The target is a fimbrial-type adhesion domain-containing protein from Winslowiella: MVMLYAAGVQAEIIMDGGEINFTGRVVSQPCVVAPDSADIDVDMGRISKQDLLQNGKSQTKNFSIRLTNCNTSTVQSVRVTFSGNEDSKLPGRLDITGDADGAAIRLLNQDGSAIIINNPAQGIPLNDGENTLNFGAYLEAQPATELVTGNYAASANFILSYQ

The starting design is an 88-residue minibinder: DLEALKGLSFDEKLMVMMEIYDAYAEEGDEETKAELMKIFGEFFQELIKIMKENPDEESPEVQEEMGDLALKKLEKMEKVMERYRERQ

This is the structural model for those sequences.
Amino acid sequence: MVMLYAAGVQAEIIMDGGEINFTGRVVSQPCVVAPDSADIDVDMGRISKQDLLQNGKSQTKNFSIRLTNCNTSTVQSVRVTFSGNEDSKLPGRLDITGDADGAAIRLLNQDGSAIIINNPAQGIPLNDGENTLNFGAYLEAQPATELVTGNYAASANFILSYQ
Amino acid sequence: DLEALKGLSFDEKLMVMMEIYDAYAEEGDEETKAELMKIFGEFFQELIKIMKENPDEESPEVQEEMGDLALKKLEKMEKVMERYRERQ
Repeated sequence: MVMLYAAGVQAEIIMDGGEINFTGRVVSQPCVVAPDSADIDVDMGRISKQDLLQNGKSQTKNFSIRLTNCNTSTVQSVRVTFSGNEDSKLPGRLDITGDADGAAIRLLNQDGSAIIINNPAQGIPLNDGENTLNFGAYLEAQPATELVTGNYAASANFILSYQ
Repeated sequence: DLEALKGLSFDEKLMVMMEIYDAYAEEGDEETKAELMKIFGEFFQELIKIMKENPDEESPEVQEEMGDLALKKLEKMEKVMERYRERQ
């Protein structure tokens, strides 16, 4: 009875507790970043090592930046630049920290195309008033690298550039 | 024209930088794209550093510092574009 109890309930948690934090900086005034978007936390959830190795990447988690009071009289679109530490083995991906290793964060435009960190993402058309900018993130295994399980985190700042 | 750029506000300099980025997304060769992406990456990382060290980014002193950074990167971008044009 006791051995069944011990053997049957343990599941190995691989990339558990992953979190990405984004902190916004505004460099111009056509829009205001909504207060709930000034500091964004993305909970990546539990990601199994087996799934990451088999698929190369986790499922995508979506997140958004809300803009308010947008005035499109002089500008028509916006690009977001996510600035942070680039992964040493996966160009354009955001580095992770913590106990886990062997993976990095890929950021995505709304259409699923890749975002290169420290460079402007795709332009997004603006409407007057409220705008929601939609993005994705997934954890990606580094090529030919041992995947180390554990908790991880990543952080980046975002900057809005209007056009 | 670098003289015209010196007179622009930081926001205006940033708009010029983004116009250059947009132009080269489709037209540049791979070497030019890589060089411009490196300059943009350096710019945004340095910009974030300035903003973190100076929480009041609207202050005239911080706006001037950001503008000086943008101008410095625009000068580098112009040299990259000049080399591209010479190869055409």

The binder's second and third helices lie across target strand residues, including R79, T81, I159 and Q163, and a loop carrying N118, N119 and P120. All structures and binding effects here are computed, not measured. Each candidate alters the baseline, the best design so far, beginning with the starting design.

## Candidate 1

Changing M to F at position 18 and F to M at position 40 is predicted to improve binding. In helix 2, F18 keeps methionine's contacts with target R79, P120, S161 and Q163, perhaps covering them better with its flat ring. In helix 3, M40 still touches target P120. Binder Y21 gains contact with target N119, while binder D22 loses its hydrogen bond to target Q163. Both changes enter the baseline, their separate contributions unknown.

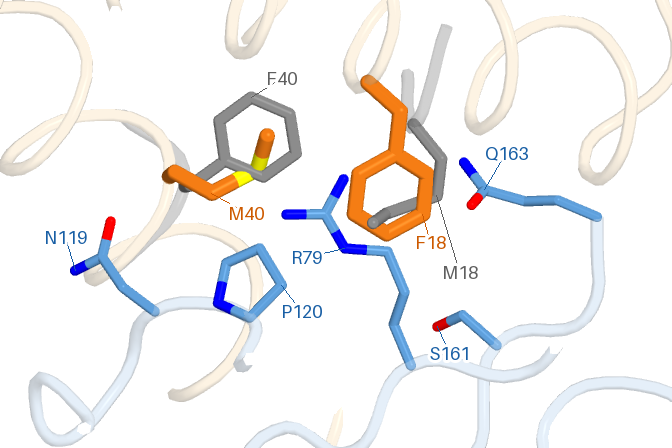
M to F at 18 and F to M at 40 beside target R79, N119, P120, S161 and Q163, with old side chains gray, new ones orange and target residues blue. Each close-up shows one of several predicted models, with close polar atoms joined by dashes; the text follows the consensus of the predictions, so the two can differ.

## Candidate 2

With M to N at position 37, F to T at 44 and M to D at 51, the design ranks worse. The pose shifts. T44 hydrogen-bonds to the backbone of target N118 and D51 forms a salt bridge with target R25, but the three positions lose target I116, I159 and V27, respectively. The new polar bonds apparently do not repay the lost hydrophobic packing.

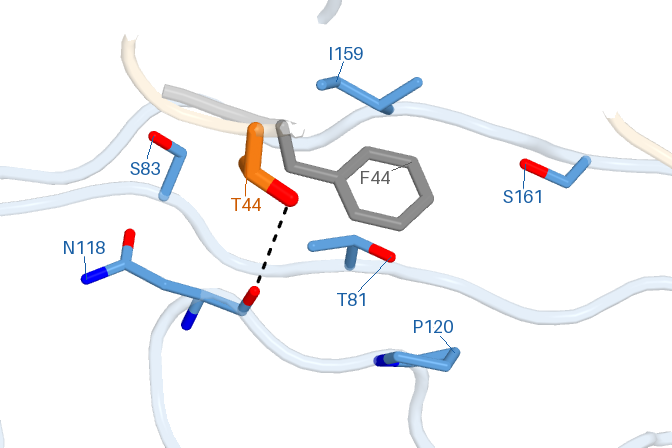
F to T at 44, with target T81, S83, N118 and I159.

## Candidate 3

M to K at position 40 is predicted to bind far worse, and no reliable pose emerges. Methionine rested against target P120, and a charged amine is probably costly beside that nonpolar ring.

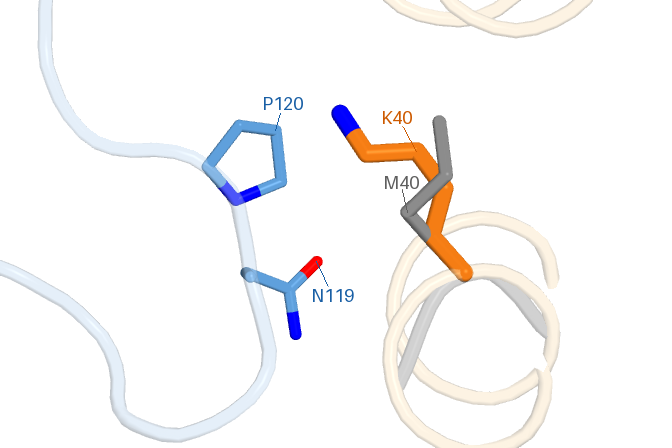
M to K at 40, overlaid on the baseline pose near target N119 and P120.

## Candidate 4

F to S at position 44, with Q to F at 45, is expected to reduce affinity. S44 trades packing on target T81 and I159 for a hydrogen bond to the target's N118 backbone. F45 leaves that asparagine and only grazes target S83. The new ring seems not to replace the one removed.

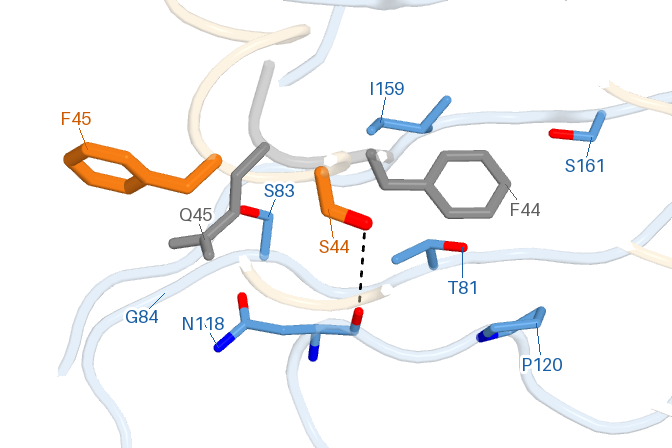
F to S at 44 and Q to F at 45, with target T81, S83, N118 and I159.

## Candidate 5

This candidate, M to Q at position 40 and E to V at 57, ranks worse. Q40 keeps target P120 and hydrogen-bonds to target N119, but binder Y21 loses its hold on N119. In a binder loop, V57 cannot make glutamate's hydrogen bond to target Q29. Either change could be responsible.

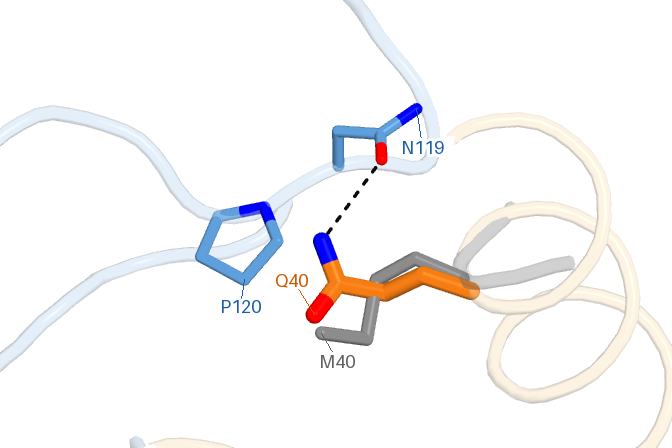
M to Q at 40, beside target N119 and P120.

## Candidate 6

Together, M to Y at position 37, I to E at 48 and E to Q at 57 are expected to enhance affinity. The pose shifts. Y37 preserves packing on target I116 and N119 and the backbone hydrogen bond to N119. E48 gives up target R25 but still touches I159 and adds hydrogen bonds to S83 and N157, whose polar groups suit a carboxylate. Q57 loses the bond to target Q29. All three are carried forward, with credit shared.

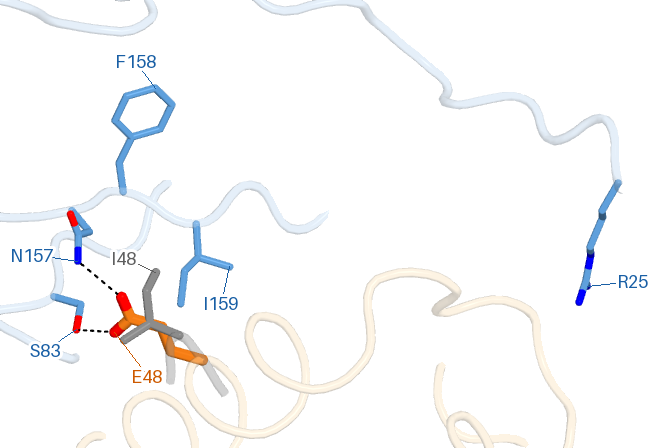
I to E at 48, with target R25, S83, N157 and I159.

## Candidate 7

Predicted binding is worse with M to L at position 51 and E to Y at 58. The pose shifts, and the shorter, branched L51 loses methionine's contact with target I159. In the binder loop, Y58 exchanges packing on target R25 for a hydrogen bond to Q29, which seems insufficient compensation.

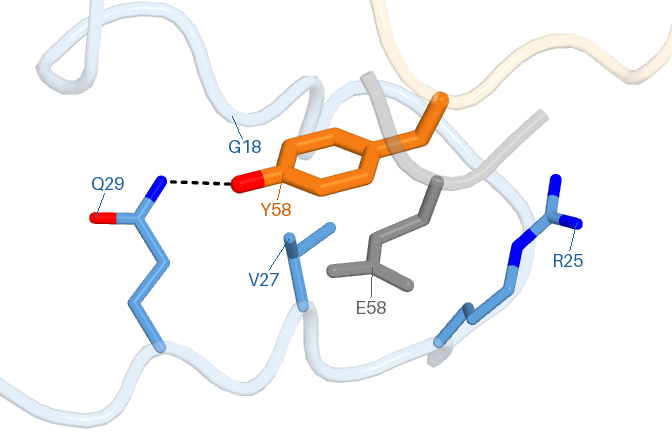
E to Y at 58, near target R25, V27 and Q29.

## Candidate 8

Y to F at position 21, Q to Y at 45 and E to V at 48 rank far worse. Without a hydroxyl, F21 loses the hydrogen bond to target N119, and its packing on P120 goes too. Y45 leaves target N118, and V48 cannot hydrogen-bond to target S83 or N157. All three only brush the target, so the blame cannot be divided.

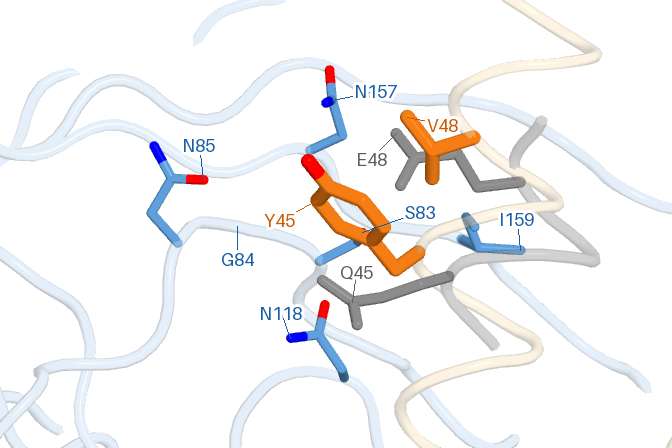
E to V at 48 and Q to Y at 45, with target S83, N118, N157 and I159.

## Candidate 9

Returning F to M at position 18, alongside Y to K at 37, is expected to reduce affinity. In a shifted pose, M18 holds target R79 and P120 but loses S161 and Q163. K37 keeps the backbone hydrogen bond to target N119 but loses the packing there and on I116. One or both rings probably supply useful surface coverage.

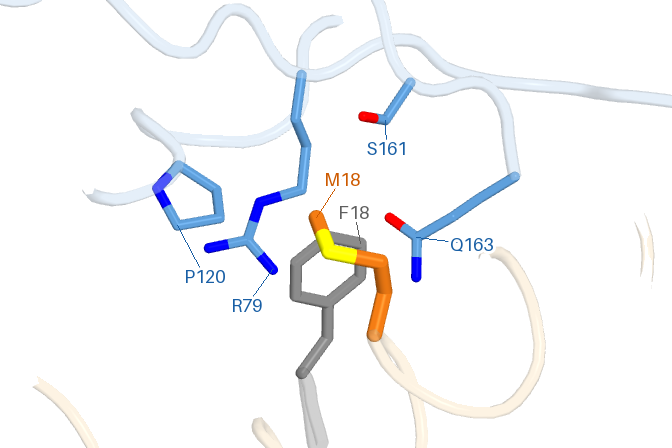
F to M at 18, with target R79, P120, S161 and Q163.

## Candidate 10

A to T at position 25 is predicted to bind better. Neither side chain, in binder helix 2, touches the target consistently, so contacts do not explain the gain. T25 joins the baseline.

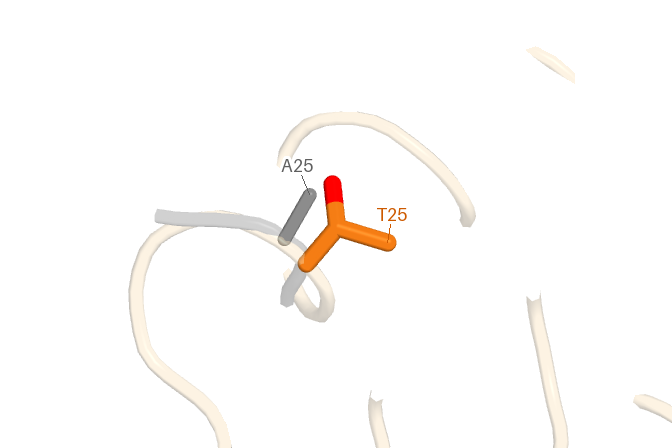
A to T at 25, with no target residue close enough to draw.

## Candidate 11

G to H at position 41 ranks worse. Glycine, in helix 3, only skimmed target N118 and N119, whereas H41 packs against N118 and makes a backbone-to-backbone hydrogen bond with it. However, binder M40 loses target N119 and binder Q45 loses target N118, suggesting that the added bulk displaces its neighbors.

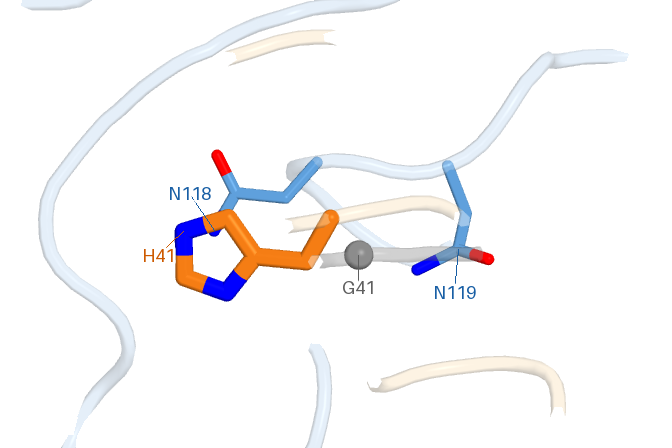
G to H at 41, beside target N118 and N119.

## Candidate 12

E to A at position 48 is expected to reduce affinity sharply. Alanine touches only target G84, giving up the hydrogen bonds to S83 and N157 and the packing on N157 and I159. This lone change suggests that glutamate's reach and polar tip matter greatly.

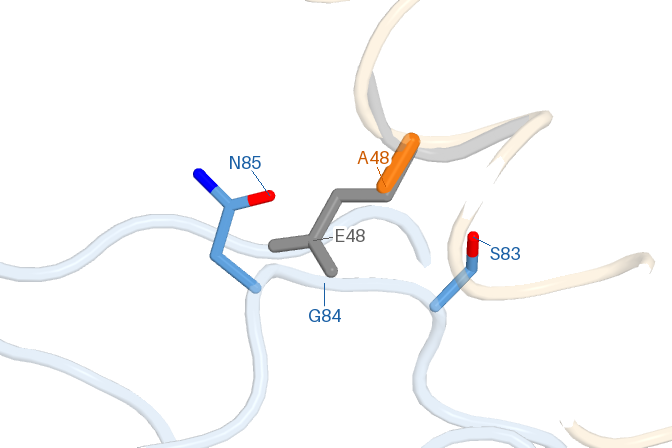
E to A at 48, with the baseline binder overlaid on the new pose near target S83, G84 and N85.

## Candidate 13

The combination of F to D at position 18, D to Q at 22 and E to R at 48 is predicted to bind far worse. No dependable pose is found, leaving the new contacts unknown. The changes remove a well-packed ring, the charge paired with target R79 and the carboxylate bonded to target S83 and N157. Any of these losses could contribute.

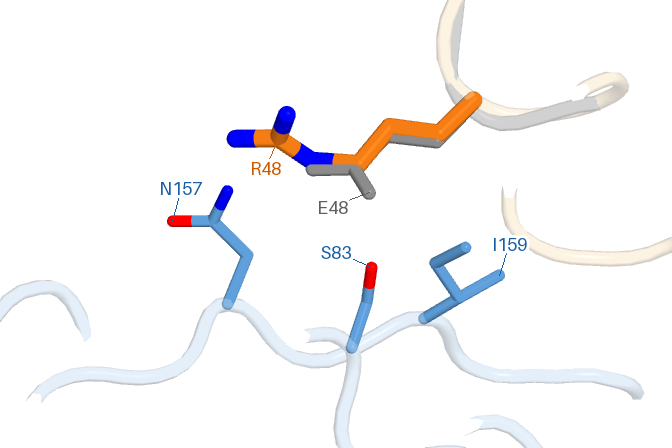
E to R at 48, overlaid on the baseline pose near target S83, N157 and I159.

## Candidate 14

D to Q at position 22, with L to A at 36, ranks far worse. Neutral Q22 loses the salt bridge to target R79 and hardly reaches it. Position 36 only grazes target N119 before and after. The salt bridge is the likelier cause, though a smaller residue at 36 might also loosen the binder's fold.

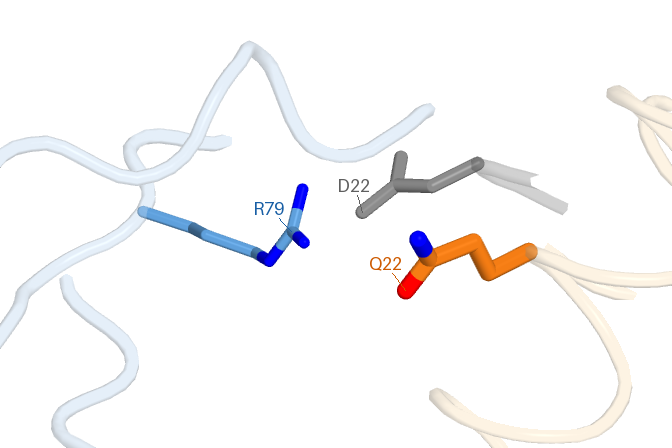
D to Q at 22, beside target R79.

## Candidate 15

D to P at position 11 and T to N at 25 are predicted to bind far worse. Neither position has a lasting target contact before or after, so the interface offers no explanation. Proline may disturb helix 2, but that is conjecture.

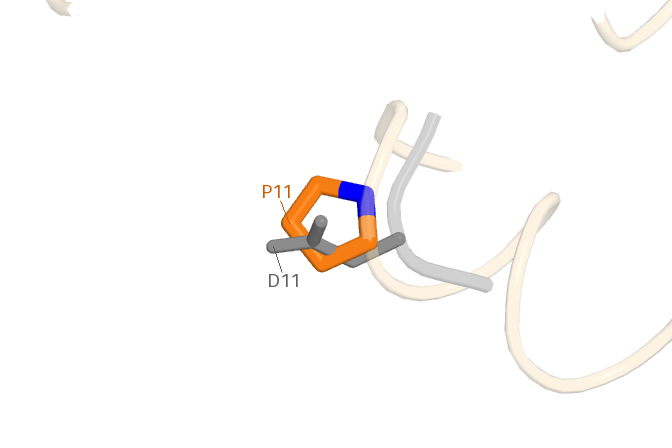
D to P at 11, with no target residue close enough to draw.

## What the target favors

The best design is candidate 10, which combines the changes from candidates 1, 6 and 10 and is predicted to bind far better than the start: DLEALKGLSFDEKLMVMFEIYDAYTEEGDEETKAELYKIMGEFFQELEKIMKENPDQESPEVQEEMGDLALKKLEKMEKVMERYRERQ

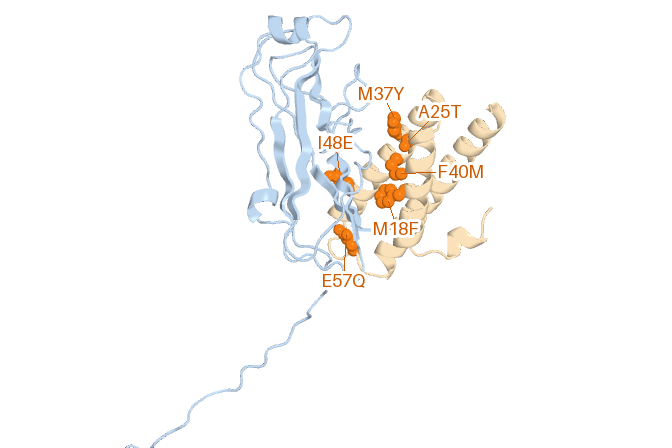
The final complex, with the target pale blue, the binder pale orange and side chains that differ from the start as orange spheres.

The predictions favor large, uncharged side chains around the target's P120: binder F18, which also covers target R79, S161 and Q163, binder M40, and binder F44, which also meets target T81. Binder Y37 covers target I116 and N119, and binder M51 reaches target I159.

Among polar contacts, they favor glutamate at 48 for target S83 and N157, the best-supported choice here. Aspartate at 22 for target R79, tyrosine at 21 for N119 and glutamine at 45 for N118 also look worth keeping, though these were only replaced in combinations. Threonine at 25 is preferred to alanine without an evident contact.

The predictions argue against lysine at 40, histidine in place of glycine at 41, short side chains at 48 and, less certainly, small polar residues at 44. New hydrogen bonds repeatedly fail to improve predicted binding when they come at the expense of existing packing.